# Mutations in a minibinder against polyketide cyclase

The target is a polyketide cyclase from Pseudomonadota.

Target sequence: MEFFSTIQHPHLDIPELKNLLTIDNLPGLCASISSATPDRDNAGNIYCLWGAFSLRRDEIRNGVRYALLDCPHALTWTITADEANEALIVHCTIDKAQPDPEFAESIEIFVSDWSDGMRNVLAGQAGCFAPGVAGSFTQSTGAG

Starting binder: MSKEERLAALKRETKALYTEIIIRKSSKSSFSDMLAAHKLYRAAMKSDSEEFLEETIEVYKGILAA

Computed backbone of the complex, before any changes:
Amino acid sequence: MEFFSTIQHPHLDIPELKNLLTIDNLPGLCASISSATPDRDNAGNIYCLWGAFSLRRDEIRNGVRYALLDCPHALTWTITADEANEALIVHCTIDKAQPDPEFAESIEIFVSDWSDGMRNVLAGQAGCFAPGVAGSFTQSTGAG
Amino acid sequence: MSKEERLAALKRETKALYTEIIIRKSSKSSFSDMLAAHKLYRAAMKSDSEEFLEETIEVYKGILAA
């Protein structure tokens, strides 16, 4: 089953998007992710609304793919730029065609939290994705 | 302290408590209870009300104490 959310944003730069989408930035980008501890660039551990998971991060052509390891539903999502339509796409998939309605609601919330978080960070950065800058997001900027 | 600084401090505490609930209580709680706690968290993080944030903090402290 697939879940989508789309954000209209001009001037998306794919390398800058990938630099924003690090594992340690995840709690600042999605309210459904409470904490993230990177092990390396492509792996780490998170606490999220479904509990604790090992996480895989892979760069793809237009963004980043994340997968929850040891997830019974094989939950995977991507954050990608669609340059032609000036859009950021949040896409989440699970292996079950008909999940329980409450679980489906939680995935809709997860995708909505991703799009809300990305909208806020992109608006606050005003087209600037500076890699390696300390404090690329702060707890005080999340007050909105 | 300004209102903005007070709200940010309350949101930091709310986030810390919610994270503790995830870590300590998610395996002991029903999915419905955990989803309700998350919906409350979403509402709190979008709120401009110090009273609402303080009430949320007390709810979460109660969950952790149980």

Every structure and binding outcome described here is predicted by computation, and none is measured.

## The first and second helices

The mutant K11Y+I23F leaves predicted binding about the same, so the starting design remains the parent. In the binder's first helix, position 11 makes no lasting target contact as lysine or tyrosine. Phe23 lies against the target's Tyr47, as Ile23 does, and also reaches Ser35, to no evident advantage.

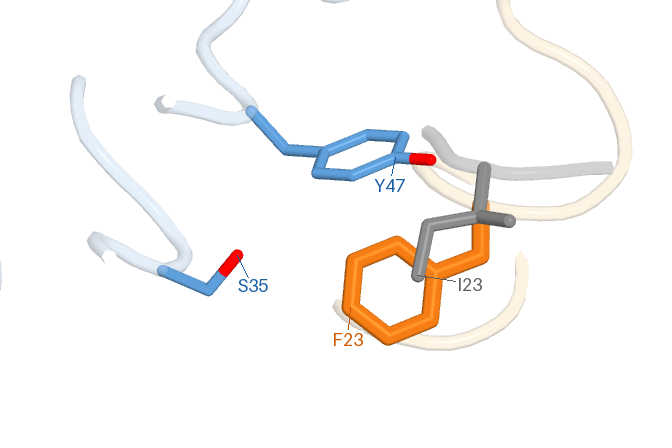
I23F beside target Ser35 and Tyr47, with the old side chain in gray, the new one in orange and the target's residues in blue. Each close-up shows one of several predicted models, with close polar atoms joined by dashes; the text counts only contacts that most of the models share.

F31N+D48A is predicted to diminish binding and is set aside. Phe31, in the second helix, rests against the target's Trp50, Glu102, Phe103 and Ser106, whereas the small, polar Asn31 holds none of them. The binder shifts, losing the salt bridge from its Lys46 to target Asp116 and the packing of its Arg42 against target Asp113. Loop position 48 has no steady contact either way, so the lost ring is the likelier cause.

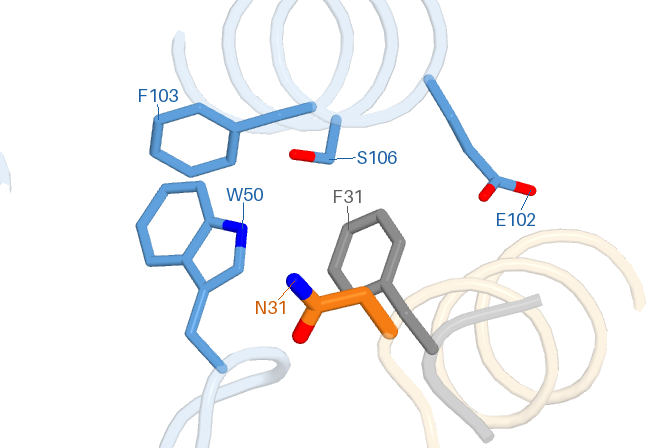
F31N with target Trp50, Glu102, Phe103 and Ser106.

With L35Q, predicted binding diminishes sharply, and the parent stands. Leu35, a turn along from Phe31, meets the target helix at Glu102 and Ser106, but the mutant cannot be placed reliably on the target. Burying a polar amide there probably costs hydration without adequate return.

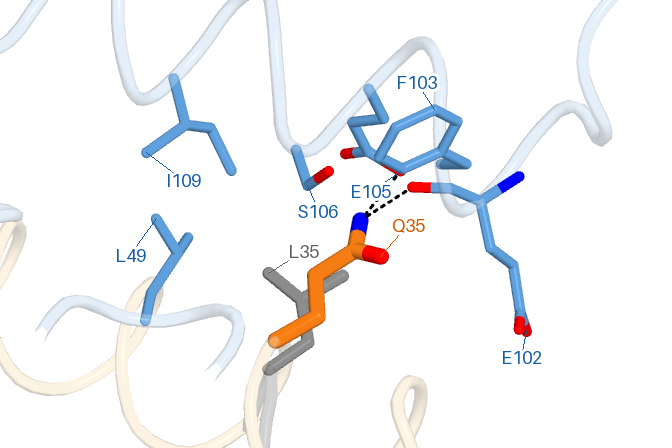
L35Q amid target residues including Glu102, Ser106 and Ile109.

R42Y is also expected to diminish binding greatly and is dropped. Arg42, in the second helix, lies against target Ile109 and forms a salt bridge with Asp113. Tyrosine cannot supply the positive charge, which may explain why no convincing complex emerges.

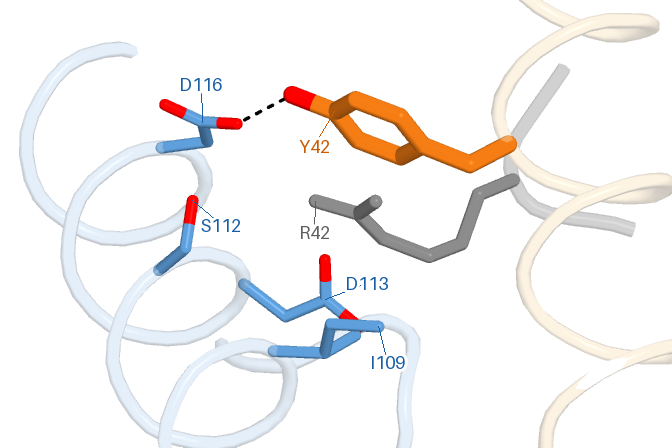
R42Y facing target Ile109, Ser112, Asp113 and Asp116.

## The first helix and its adjoining loop

S26T is predicted to boost binding and becomes the parent. Ser26, in the binder's loop, only grazes the target's Gly51, while Thr26 settles against it. Glycine leaves its backbone accessible, and threonine's extra methyl group plausibly fills the space beside it.

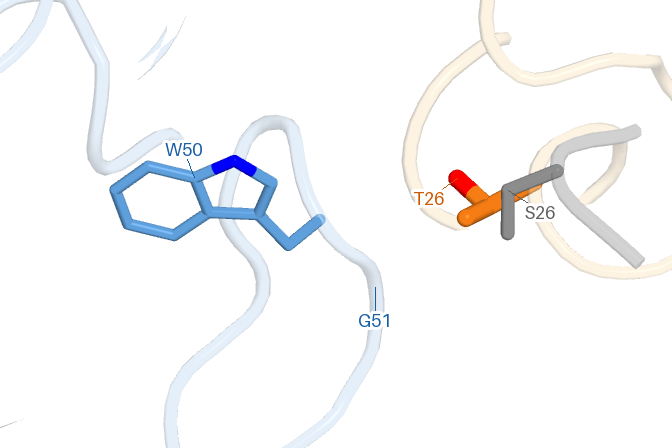
S26T near target Trp50 and Gly51.

Predicted binding hardly moves with E4R+T19D, and neither mutation is kept. Both lie in the first helix, where position 4 has no stable partner before or after. Asp19 retains the contact of Thr19 with target Ser34 and adds a hydrogen bond, whose benefit may be offset by the cost of stripping water from a carboxylate.

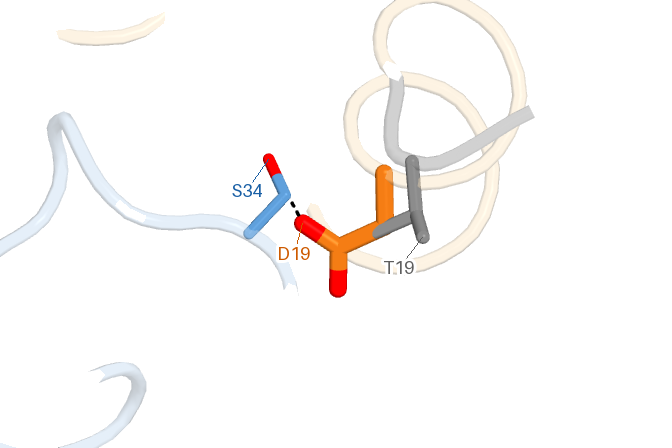
T19D next to target Ser34.

I23W diminishes predicted binding, so Ile23 stays. Tryptophan preserves the packing against target Tyr47 and even forms a hydrogen bond to it. These contacts do not explain the decline, although the bulky indole may be awkward to accommodate.

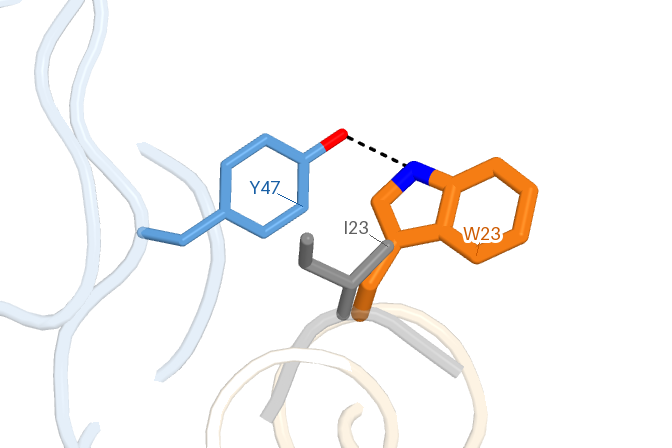
I23W alongside target Tyr47.

## The middle of the second helix

K39Y is predicted to diminish binding severely and is discarded. The binder's Lys39 pairs its charge with target Glu105 and leans against Ile109. With a neutral aromatic ring in its place, the binding arrangement becomes uncertain.

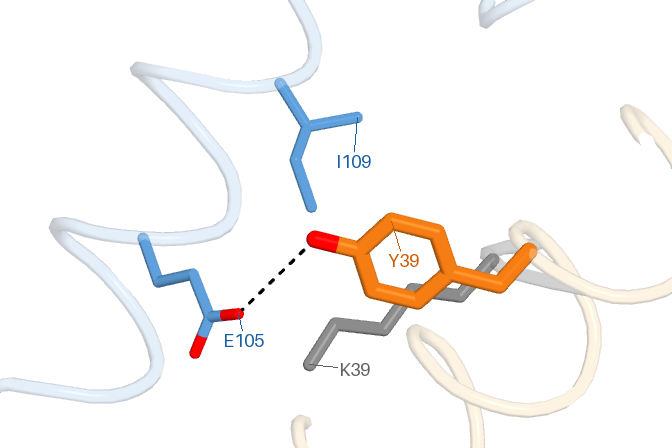
K39Y opposite target Glu105 and Ile109.

K39L brings another large fall in predicted binding and is not retained. Leucine could in principle cover the target's Ile109, yet the mutant has no dependable placement. Hydrophobic bulk thus seems a poor substitute for the salt bridge to Glu105.

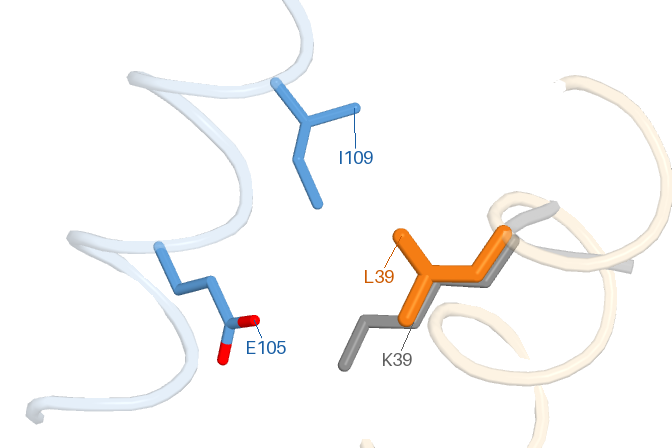
K39L with target Glu105 and Ile109.

For K39H+Y41H, modelled binding again diminishes steeply, leaving the parent in place. The binder's Tyr41 only brushes target Ala31, and the mutant complex is too uncertain to assign contacts. The effect of Y41H cannot be separated, but histidine is short and mostly uncharged, so every replacement at position 39 is consistent with a need for lysine's reach and charge.

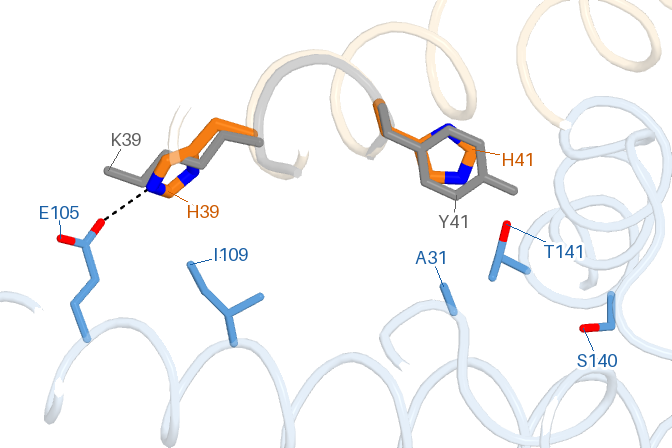
K39H+Y41H with target residues including Ala31, Glu105 and Ile109.

## The target's strands and the binder's periphery

K15T+I22K is expected to diminish binding heavily and is rejected. Position 15 of the first helix has no persistent contact in either form, while Ile22 nestles against the target's Ser34, Tyr47 and Cys48. Lys22 forms hydrogen bonds to Ser34 and, through a backbone interaction, to Tyr47, but gives up Cys48. The binder moves, separating its Ile23 from target Tyr47 and its Thr26 from target Gly51. Disturbed packing at position 22 is the more plausible cause.

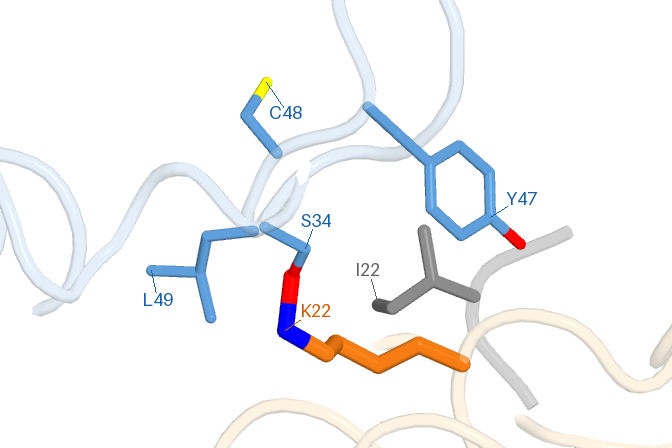
I22K among target Ser34, Tyr47, Cys48 and Leu49.

S30P+E55G boosts predicted binding, and both mutations join S26T in the parent. Neither loop position 30 nor third-helix position 55 engages the target steadily, before or after. Indeed, binder Phe31 loses touch with target Phe103, and binder Ser32 loses its hydrogen bond to target Glu102, so the contacts do not account for the gain. Proline might stiffen the entry to the second helix, but neither mutation can be credited alone.

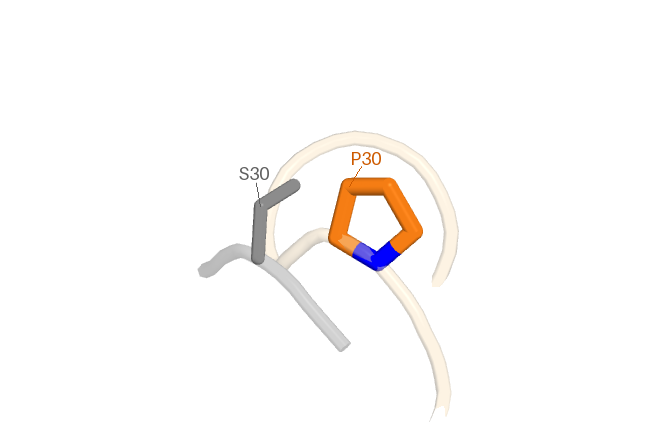
S30P, with no target residue near enough to draw.

S29L has no appreciable effect on predicted binding and is left behind. Neither side chain at this loop position finds a regular partner, and a new contact between binder Ile22 and target Leu49 brings no apparent benefit.

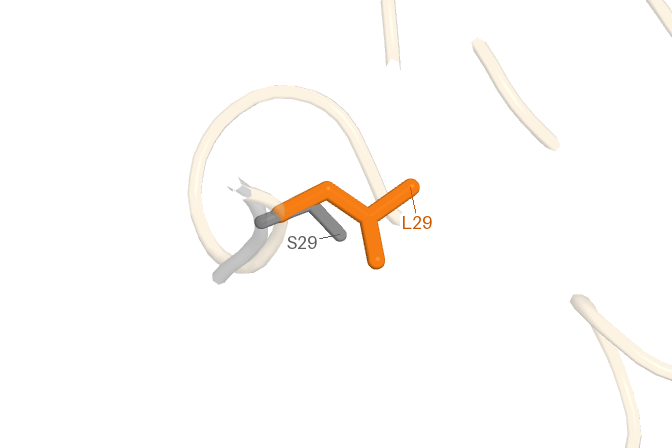
S29L, with no target residue within drawing range.

## Around the target's Leu49

Y18H is predicted to leave binding much as it is, and the parent keeps Tyr18. This first-helix residue skims the target's Ala31, Ser34 and Leu49, and histidine skims only Ala31 and Ser34. Such glancing contacts probably contribute little.

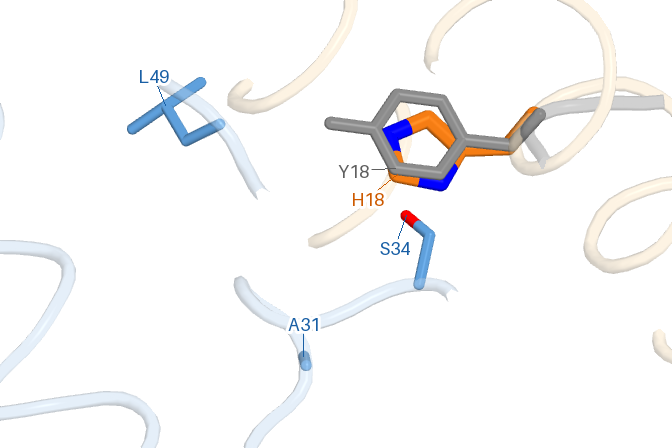
Y18H near target Ala31, Ser34 and Leu49.

H38L greatly diminishes predicted binding and is not adopted. From the second helix, His38 fits against the target's Ala31, Ser32 and Leu49 and forms hydrogen bonds to Ser32 and Asp113. Leucine touches Ser32, Leu49 and Ile109 but makes neither bond. First-helix contacts rearrange, and binder Arg42 loses a hydrogen bond to target Ser112. The site appears to need a side chain that satisfies its polar groups as well as filling it.

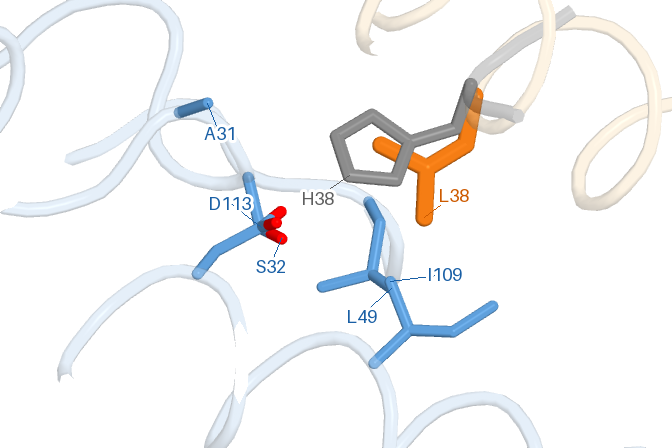
H38L amid target Ala31, Ser32, Leu49, Ile109 and Asp113.

M34I is expected to boost binding and is carried into the parent. Met34, in the second helix, scarcely reaches target Leu49, whereas Ile34 sits against it. The branched, less flexible side chain presumably offers a better-defined hydrophobic surface to the leucine.

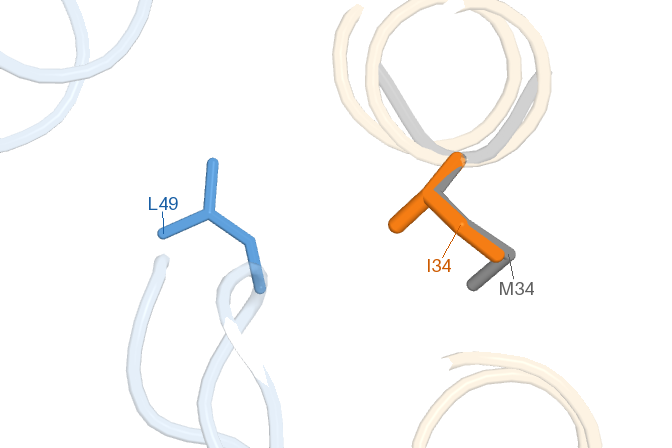
M34I beside target Leu49.

With I22D, predicted binding diminishes drastically, and Ile22 is retained. Aspartate trades the packing against target Ser34, Tyr47 and Cys48 for a hydrogen bond to Ser34 and a backbone one to Tyr47. The binder shifts so that its Lys25 meets Tyr47 and Cys48, while its Thr26, Ile34 and Leu35 leave target Gly51, Leu49 and Glu102, respectively. Together with the Lys22 mutant, this suggests that neither charge suits the position.

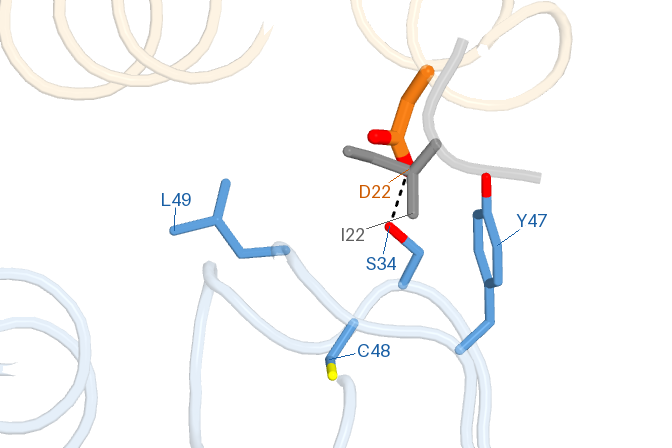
I22D with target Ser34, Tyr47, Cys48 and Leu49.

## The third helix

V59I leaves predicted binding essentially unchanged and is not kept. Although the binder shifts on the target, neither valine nor isoleucine makes a sustained contact from this third-helix position.

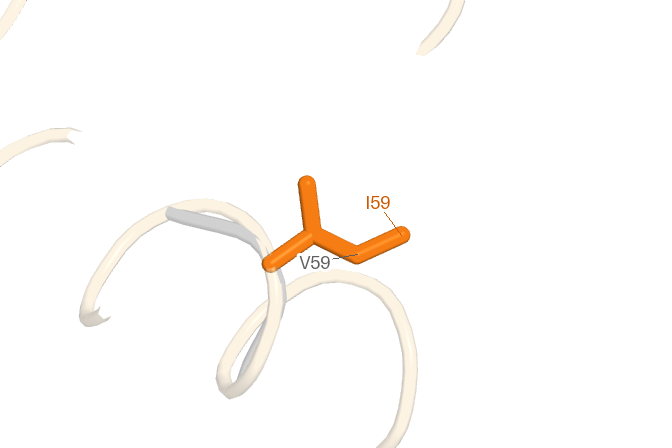
V59I, with the old binder laid onto the new pose and no target residue close enough to draw.

## The interface as a whole

The best design is S26T+S30P+M34I+E55G, which has a confidently modelled interface and is predicted to bind far better than the starting design.

Its sequence: MSKEERLAALKRETKALYTEIIIRKTSKSPFSDILAAHKLYRAAMKSDSEEFLEGTIEVYKGILAA

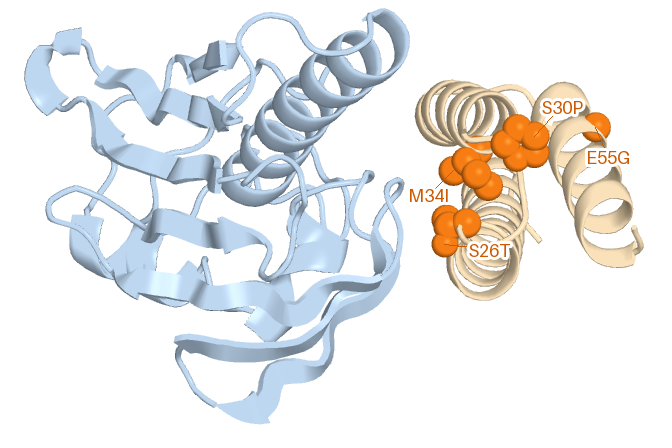
The whole final complex, with the target in pale blue, the binder in pale orange and side chains that differ from the start as orange spheres.

The predictions favor a second helix that begins hydrophobic and ends basic. At its start, an aromatic Phe31 covers target Trp50, a branched Ile34 meets target Leu49, and a nonpolar Leu35 lies against target Glu102 and Ser106. His38 then supplies hydrogen bonds to target Ser32 and Asp113, and the long, positive Lys39, Arg42 and Lys46 pair with target Glu105, Asp113 and Asp116, although Lys46 is untested by mutation.

Elsewhere they favor compact aliphatic side chains at binder positions 22 and 23, against target Tyr47, and threonine at 26, against target Gly51. Pro30 and Gly55 are supported only as a pair. The changes to avoid are charge at 22, tryptophan at 23, polar amides at 35 and probably 31, loss of hydrogen bonding at 38, and loss of positive charge at 39 or 42. Added hydrogen bonds from the first helix bring no predicted gain in these mutants, whereas closer packing from positions 26 and 34 does.